User: The target is a pyridoxamine 5'-phosphate oxidase putative domain-containing protein from Geobacteraceae.

Target sequence: MKLAELFPEGGRGIIATADAKGVVNQAVFAVPHVINEETLAWGFSEGRSLLNLRENPQASYLYLAPTRGYSGWRLTLTAKKEEREGEVLVSIREGARDAAGPQAGAALAAVVYFKVDEVRPLM

Starting nanobody sequence: EVQLVESGGGLVQPGRSLTLSCAASGSNIKYFAVGWYRQAPGKQRELVAAIFVSIKNYADSVKGRFTISRDNAKNSIYLQMNSLRPEDTALYYCARYTLGIYASYYWGQGTQVTVSS

Predicted structure:
Amino acid sequence: MKLAELFPEGGRGIIATADAKGVVNQAVFAVPHVINEETLAWGFSEGRSLLNLRENPQASYLYLAPTRGYSGWRLTLTAKKEEREGEVLVSIREGARDAAGPQAGAALAAVVYFKVDEVRPLM
Amino acid sequence: EVQLVESGGGLVQPGRSLTLSCAASGSNIKYFAVGWYRQAPGKQRELVAAIFVSIKNYADSVKGRFTISRDNAKNSIYLQMNSLRPEDTALYYCARYTLGIYASYYWGQGTQVTVSS
Repeated sequence: MKLAELFPEGGRGIIATADAKGVVNQAVFAVPHVINEETLAWGFSEGRSLLNLRENPQASYLYLAPTRGYSGWRLTLTAKKEEREGEVLVSIREGARDAAGPQAGAALAAVVYFKVDEVRPLM
Repeated sequence: EVQLVESGGGLVQPGRSLTLSCAASGSNIKYFAVGWYRQAPGKQRELVAAIFVSIKNYADSVKGRFTISRDNAKNSIYLQMNSLRPEDTALYYCARYTLGIYASYYWGQGTQVTVSS
């Protein structure tokens, strides 16, 4: 539960990934799905971030809380599993469809599960 | 329009049980994260319990005492609250929400739970 308390409504997040050579990509990622006390998940479209994770499972997630200043969290993550079908992906797609329309839902190709290796304050 | 209507709150003695219900309309809750939040006077609204697919999460303060469940056929969410304590006194809100890039929340009106001897 403590992990689920880190991401209050209204914040913004960025995930960073890198390919096997260390070439970095960043993408806007809001609040993750908290699976348990050590596991997070997000839906991914086909694109640079997902390709990177298949070559290099390490990722970093920066969460900026919705308060004034630079409150938030930095998470060190390791990708552990990618699912391209199943009930979780269906639910994530339906959420995106509800929020941003059918194309947004259809664009999500996979759900990736991450082990949380470390949590640090943003500042 | 998505609507969430809570019921089942009330005044109870410490150690007793209470079941909260939340009826959803305008959306099939099956595909979303749903949960219960609570807000005591002078405090921030806090997560109590959430369910997404078959995954359940609980605040540490309620683990072992509260159980969240969902009945997709009735499009409804429940919170079974056992062994209630005075510190559980709060306005309890049902929420249906999406997470990730397209985060959004729908909130009910709240139902008051008061635990007092």

Model: All the structures here are computed models, and the binding outcomes drawn from them are predicted rather than measured.

User: The first step edits the binder from F to I at position 52 and N to P at position 57. What happens?

Model: F52 rests against target H33, V88, S91 and I92, while N57 touches target M1 and hydrogen-bonds to the backbone of target V34. Computed binding goes down sharply, and no reliable pose remains. Losing the ring or constraining the backbone with proline could each be responsible.

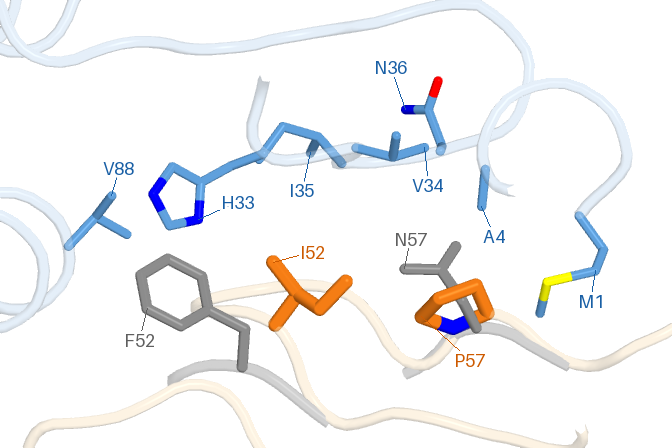
F to I at position 52 and N to P at position 57, overlaid on the earlier pose near target M1, H33 and V88, with old side chains gray, new ones orange and target residues blue. These views use one predicted model apiece and draw its polar contacts as dashes; the description keeps to bonds found in a majority of the models.

User: What about K to R at position 30 with I to S at position 101?

Model: K30 only grazes target S91, and I101 grazes target V28, F29 and A30. The pair ranks lower. R30 has no lasting contact, S101 stays marginal, and binder K63 comes near the like-charged target K2. Neither edit can be singled out.

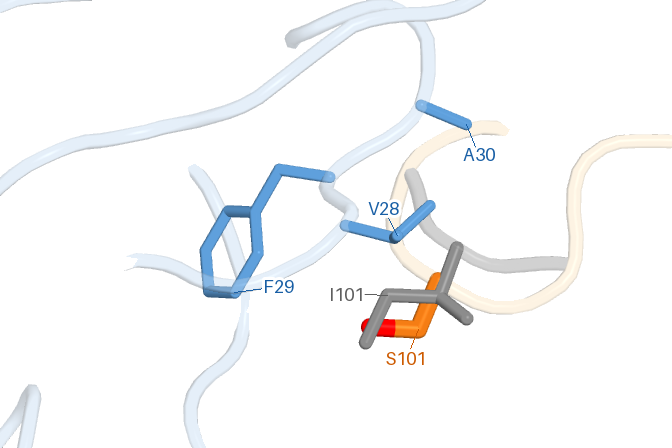
I to S at position 101, beside target V28, F29 and A30.

User: And Y to L at position 31 with A to F at position 103?

Model: Y31 lies against target V90 and E94, while A103 has no stable partner. This step is expected to reduce affinity greatly. The binder cannot be placed with confidence, perhaps because the tyrosine is missed or the phenylalanine crowds its loop.

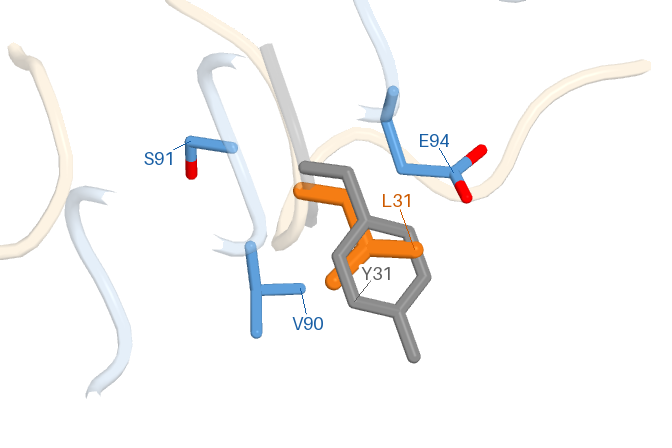
Y to L at position 31, near target V90, S91 and E94.

User: How about R to H at position 96 and Y to F at position 102?

Model: In the binder's CDR3 loop, R96 forms a salt bridge with target D98, and Y102 covers target A96, A99, A100 and A104. The edits are predicted to be very harmful, leaving no dependable pose. Mostly uncharged histidine probably weakens the bridge, though tyrosine's hydroxyl may matter too.

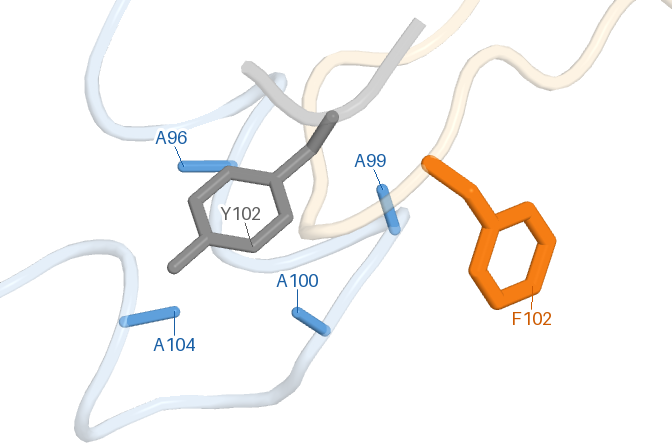
Y to F at position 102, overlaid on the earlier pose by target A96, A99, A100 and A104.

User: What comes of V to N at position 34, T to S at position 98 and Y to R at position 105?

Model: Binder V34 makes no consistent contact, T98 touches target G95, and Y105 touches target E9. Computed binding goes down. R105 still meets E9, but S98 only brushes target A99, and binder K63 loses its salt bridge to target E37. A polar residue at the normally buried position 34 might also unsettle the nanobody.

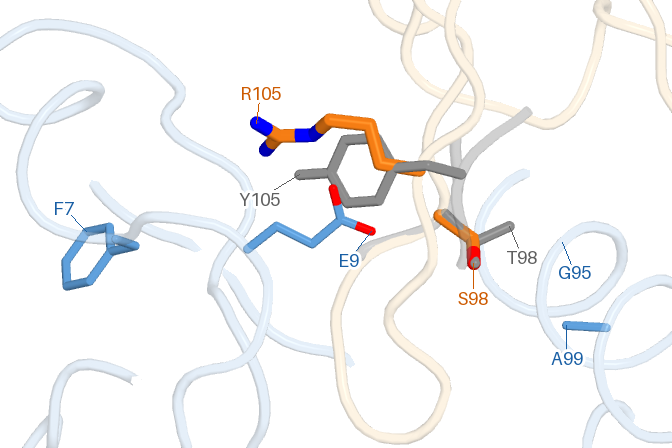
Y to R at position 105 and T to S at position 98, near target E9, G95 and A99.

User: What does N to L at position 57 do?

Model: N57, in CDR2, meets target M1 and hydrogen-bonds to the backbone of target V34. The variant ranks higher and becomes the working design. L57 nestles against both residues, suggesting that nonpolar contact serves this patch better than the hydrogen bond. Elsewhere, binder Y31 gains target S91, while binder G100 loses a backbone bond to target V31.

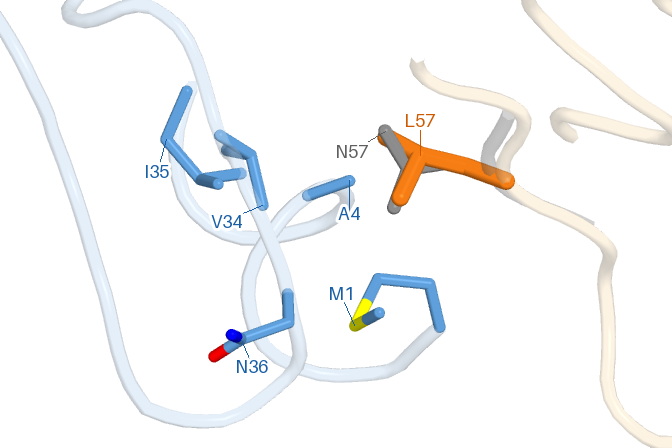
N to L at position 57, beside target M1 and V34.

User: Suppose the step is L to D at position 57, G to D at position 100 and I to L at position 101.

Model: L57 contacts target M1 and V34, G100 skims target A30, and I101 now touches target R12. The combination is predicted to be harmful. D57 merely grazes target K2 and A4, D100 still skims A30, and L101 meets target V28. A charge plausibly suits leucine's nonpolar patch poorly, but the other edits may contribute.

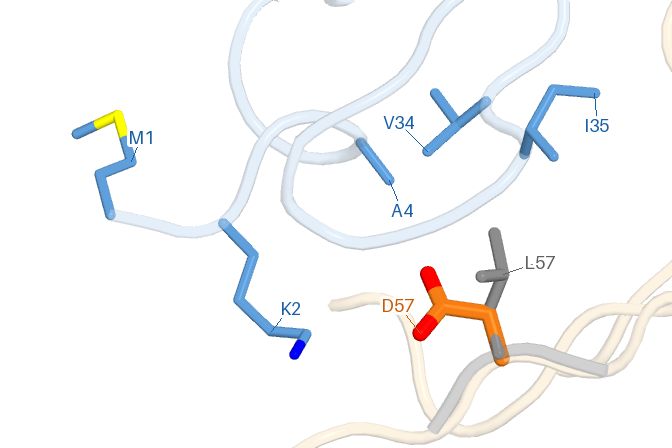
L to D at position 57, near target M1, K2, A4 and V34.

User: And Y to P at position 58?

Model: Y58 makes only glancing contact with target M1. This ranks lower. P58 is just as peripheral, and binder F52 gains contact with target V88, so the contacts don't explain the drop. Proline may distort the strand beside binder L57.

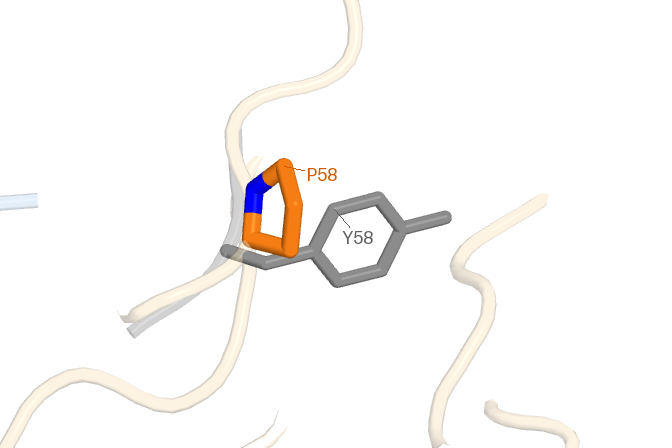
Y to P at position 58, with no target residue close enough to draw.

User: What about R to L at position 96, I to Q at position 101 and A to S at position 103?

Model: R96 pairs with target D98, and I101 touches target R12. A103 now meets target V31 and forms backbone hydrogen bonds with target G10 and G11. Computed binding goes down steeply, with no trustworthy pose. Leucine cannot keep the salt bridge, a plausible cause that this step doesn't isolate.

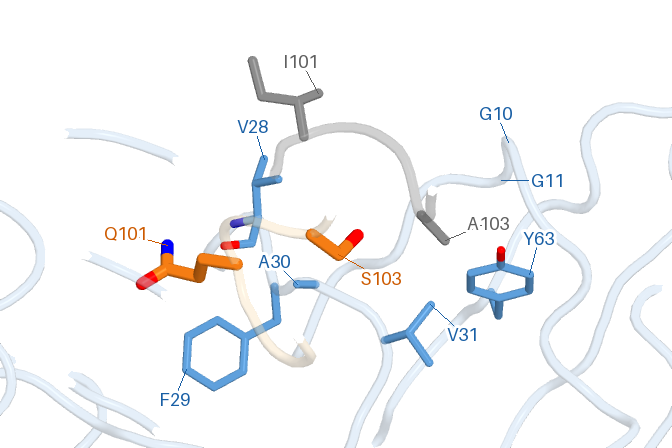
I to Q at position 101 and A to S at position 103, overlaid on the earlier pose near target G10, G11 and V31.

User: How does I to K at position 101 fare?

Model: I101 leans on target R12. The edit is predicted to be harmless but no real help, so the working design keeps isoleucine. K101 lies against target F29, and binder D60 and L99 gain hydrogen bonds to target M1 and H33, while binder Y31 loses target S91. These shifts may roughly cancel.

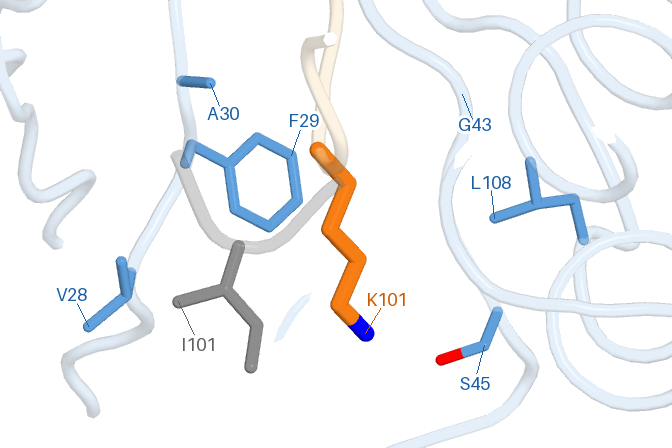
I to K at position 101 near target F29 and A30, with the old binder laid onto the new pose.

User: And I to K at position 101 together with S to L at position 104?

Model: I101 touches target R12, and S104 hardly reaches target E9. This step is expected to enhance affinity, and both edits enter the working design. K101 meets target F29 and bonds backbone to backbone with target A30, while L104 covers target D98 and A99. Since lysine alone is neutral, leucine's added packing likely makes the difference, at least alongside K101.

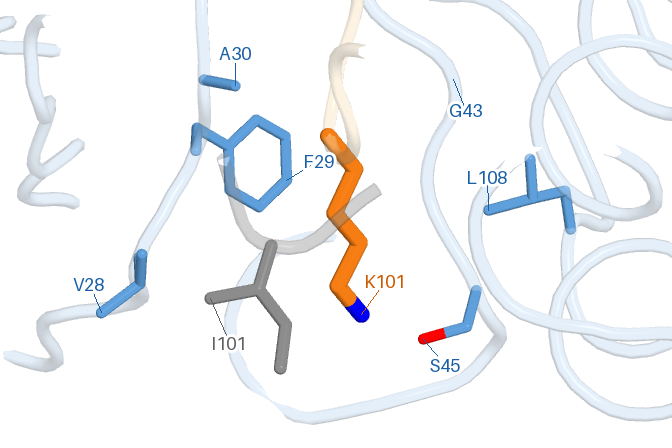
I to K at position 101 beside target V28, F29 and A30, with the old binder laid onto the new pose.

User: What follows from Y to K at position 31, F to T at position 52 and L to Y at position 104?

Model: Y31 contacts target V90 and E94, F52 contacts target H33, V88, S91 and I92, and L104 contacts target D98 and A99. The variant ranks far lower and has no convincing pose. Stripping two rings from the target's helix may be costly, as may the extra bulk at binder position 104.

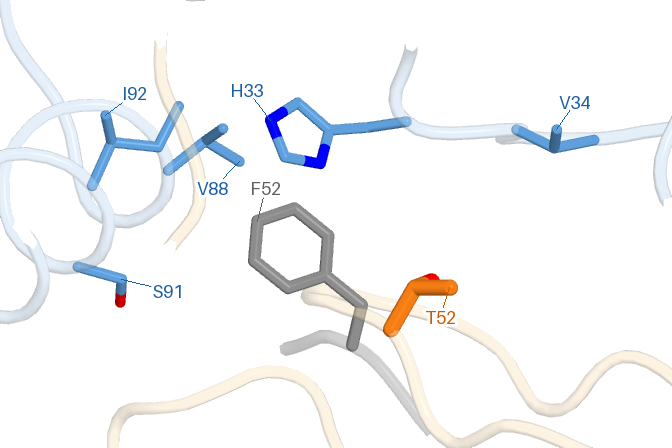
F to T at position 52, among target H33, V88, S91 and I92.

User: How about V to L at position 53 and Y to L at position 102?

Model: V53 sits against target E87 and V88, and Y102 against target A96, A100 and A104. The pair is predicted to be very harmful, and the binder's placement becomes uncertain. Leucine may cover the alanine patch less well than a flat ring, or fit poorly where valine sat.

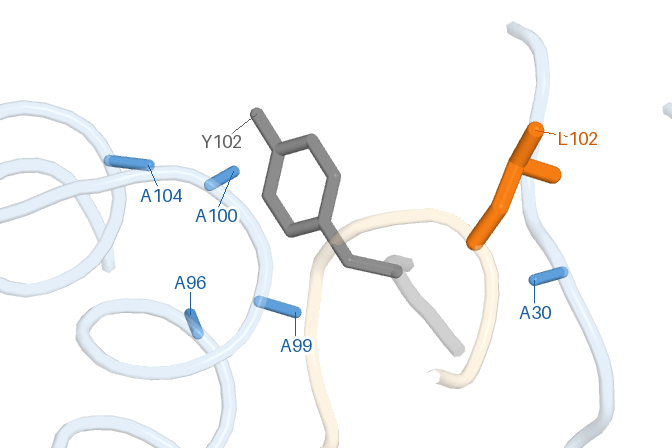
Y to L at position 102, overlaid on the earlier pose near target A96, A100 and A104.

User: What does G to A at position 100 do?

Model: G100 now makes backbone hydrogen bonds with target A30 and V31. Computed binding goes down a long way. The alanine touches target A96 instead, and binder T98 and L99 lose their hydrogen bonds to target G95 and H33. The loop probably needs glycine's small size or flexibility to lie along the target's backbone.

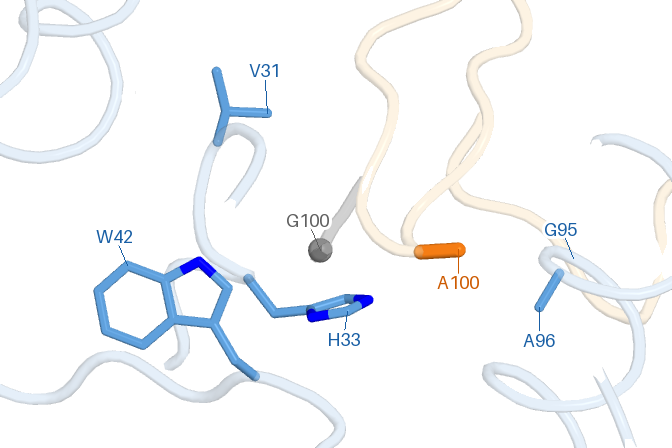
G to A at position 100, near target V31, H33 and A96.

User: And R to K at position 96?

Model: R96 holds the salt bridge to target D98. The edit is expected to reduce affinity. K96 keeps the bridge, but binder K101 loses its bond to target A30, and binder L104 slips off target D98. Charge alone seems insufficient, and arginine's longer reach and broader tip may help position the loop.

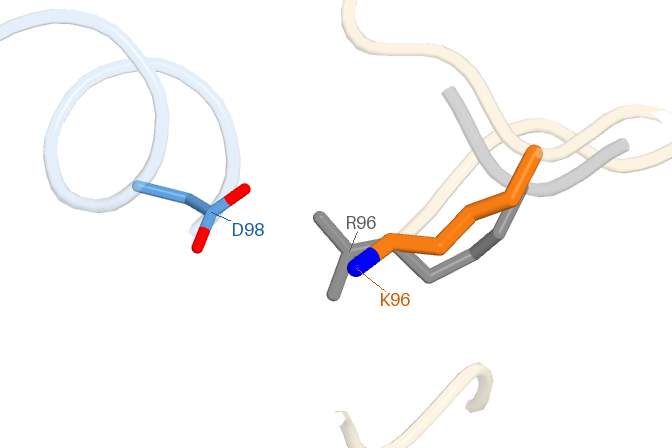
R to K at position 96, beside target D98.

User: What about Y to E at position 97, T to S at position 98 and L to R at position 99?

Model: Y97 has no regular target partner, T98 touches and hydrogen-bonds to target G95, and L99 lies along target V31, P32 and H33, its backbone bonding to H33. The step is predicted to be helpful, and all three edits join the working design. S98 keeps G95 and adds a hydrogen bond to target D98. R99 preserves leucine's packing and bonds to the backbone of target P32, while E97 makes no lasting contact. The new bonds may explain the gain, but no edit is isolated, and S98 also appears in an earlier losing combination.

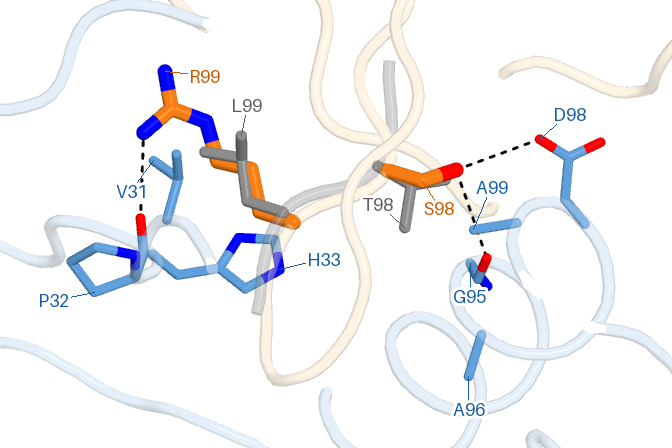
L to R at position 99 and T to S at position 98, near target P32, H33, G95 and D98.

User: Which design is best overall, and what does this target want?

Model: That working design ranks highest, far above the start. It carries L57, E97, S98, R99, K101 and L104, and its modelled interface is confident.

Final sequence: EVQLVESGGGLVQPGRSLTLSCAASGSNIKYFAVGWYRQAPGKQRELVAAIFVSIKLYADSVKGRFTISRDNAKNSIYLQMNSLRPEDTALYYCARESRGKYALYYWGQGTQVTVSS

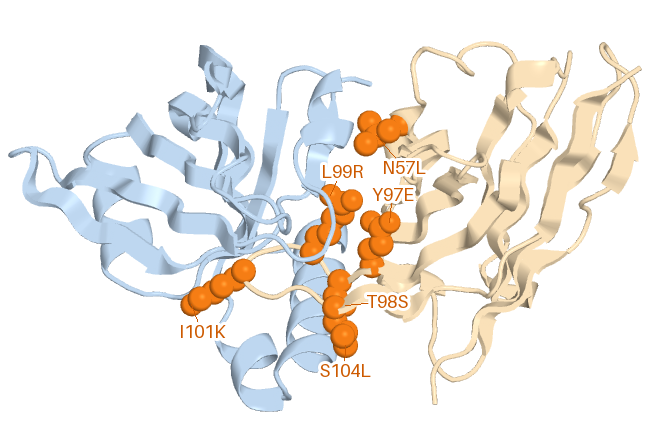
The whole final complex, with the target pale blue, the binder pale orange and side chains that differ from the start as orange spheres.

The predictions favor a CDR3 that follows the target's loop from F29 to P32 while also holding the helix around target D98. Single edits support glycine at binder position 100 for close backbone pairing, arginine at 96 for the salt bridge, and leucine at 57 against target M1 and V34. Leucine at 104 helps alongside binder K101.

Combined edits give weaker support for keeping the binder's aromatic Y31, F52 and Y102 against the target's helical surface, and for a small hydroxyl side chain at 98 with a long one at 99 that can both pack and hydrogen-bond.

In the binder, the predictions argue against proline at 58, even a methyl group at 100, and any replacement tried for R96, including lysine. Less certainly, they disfavor proline or aspartate at 57 and the loss of those aromatic rings.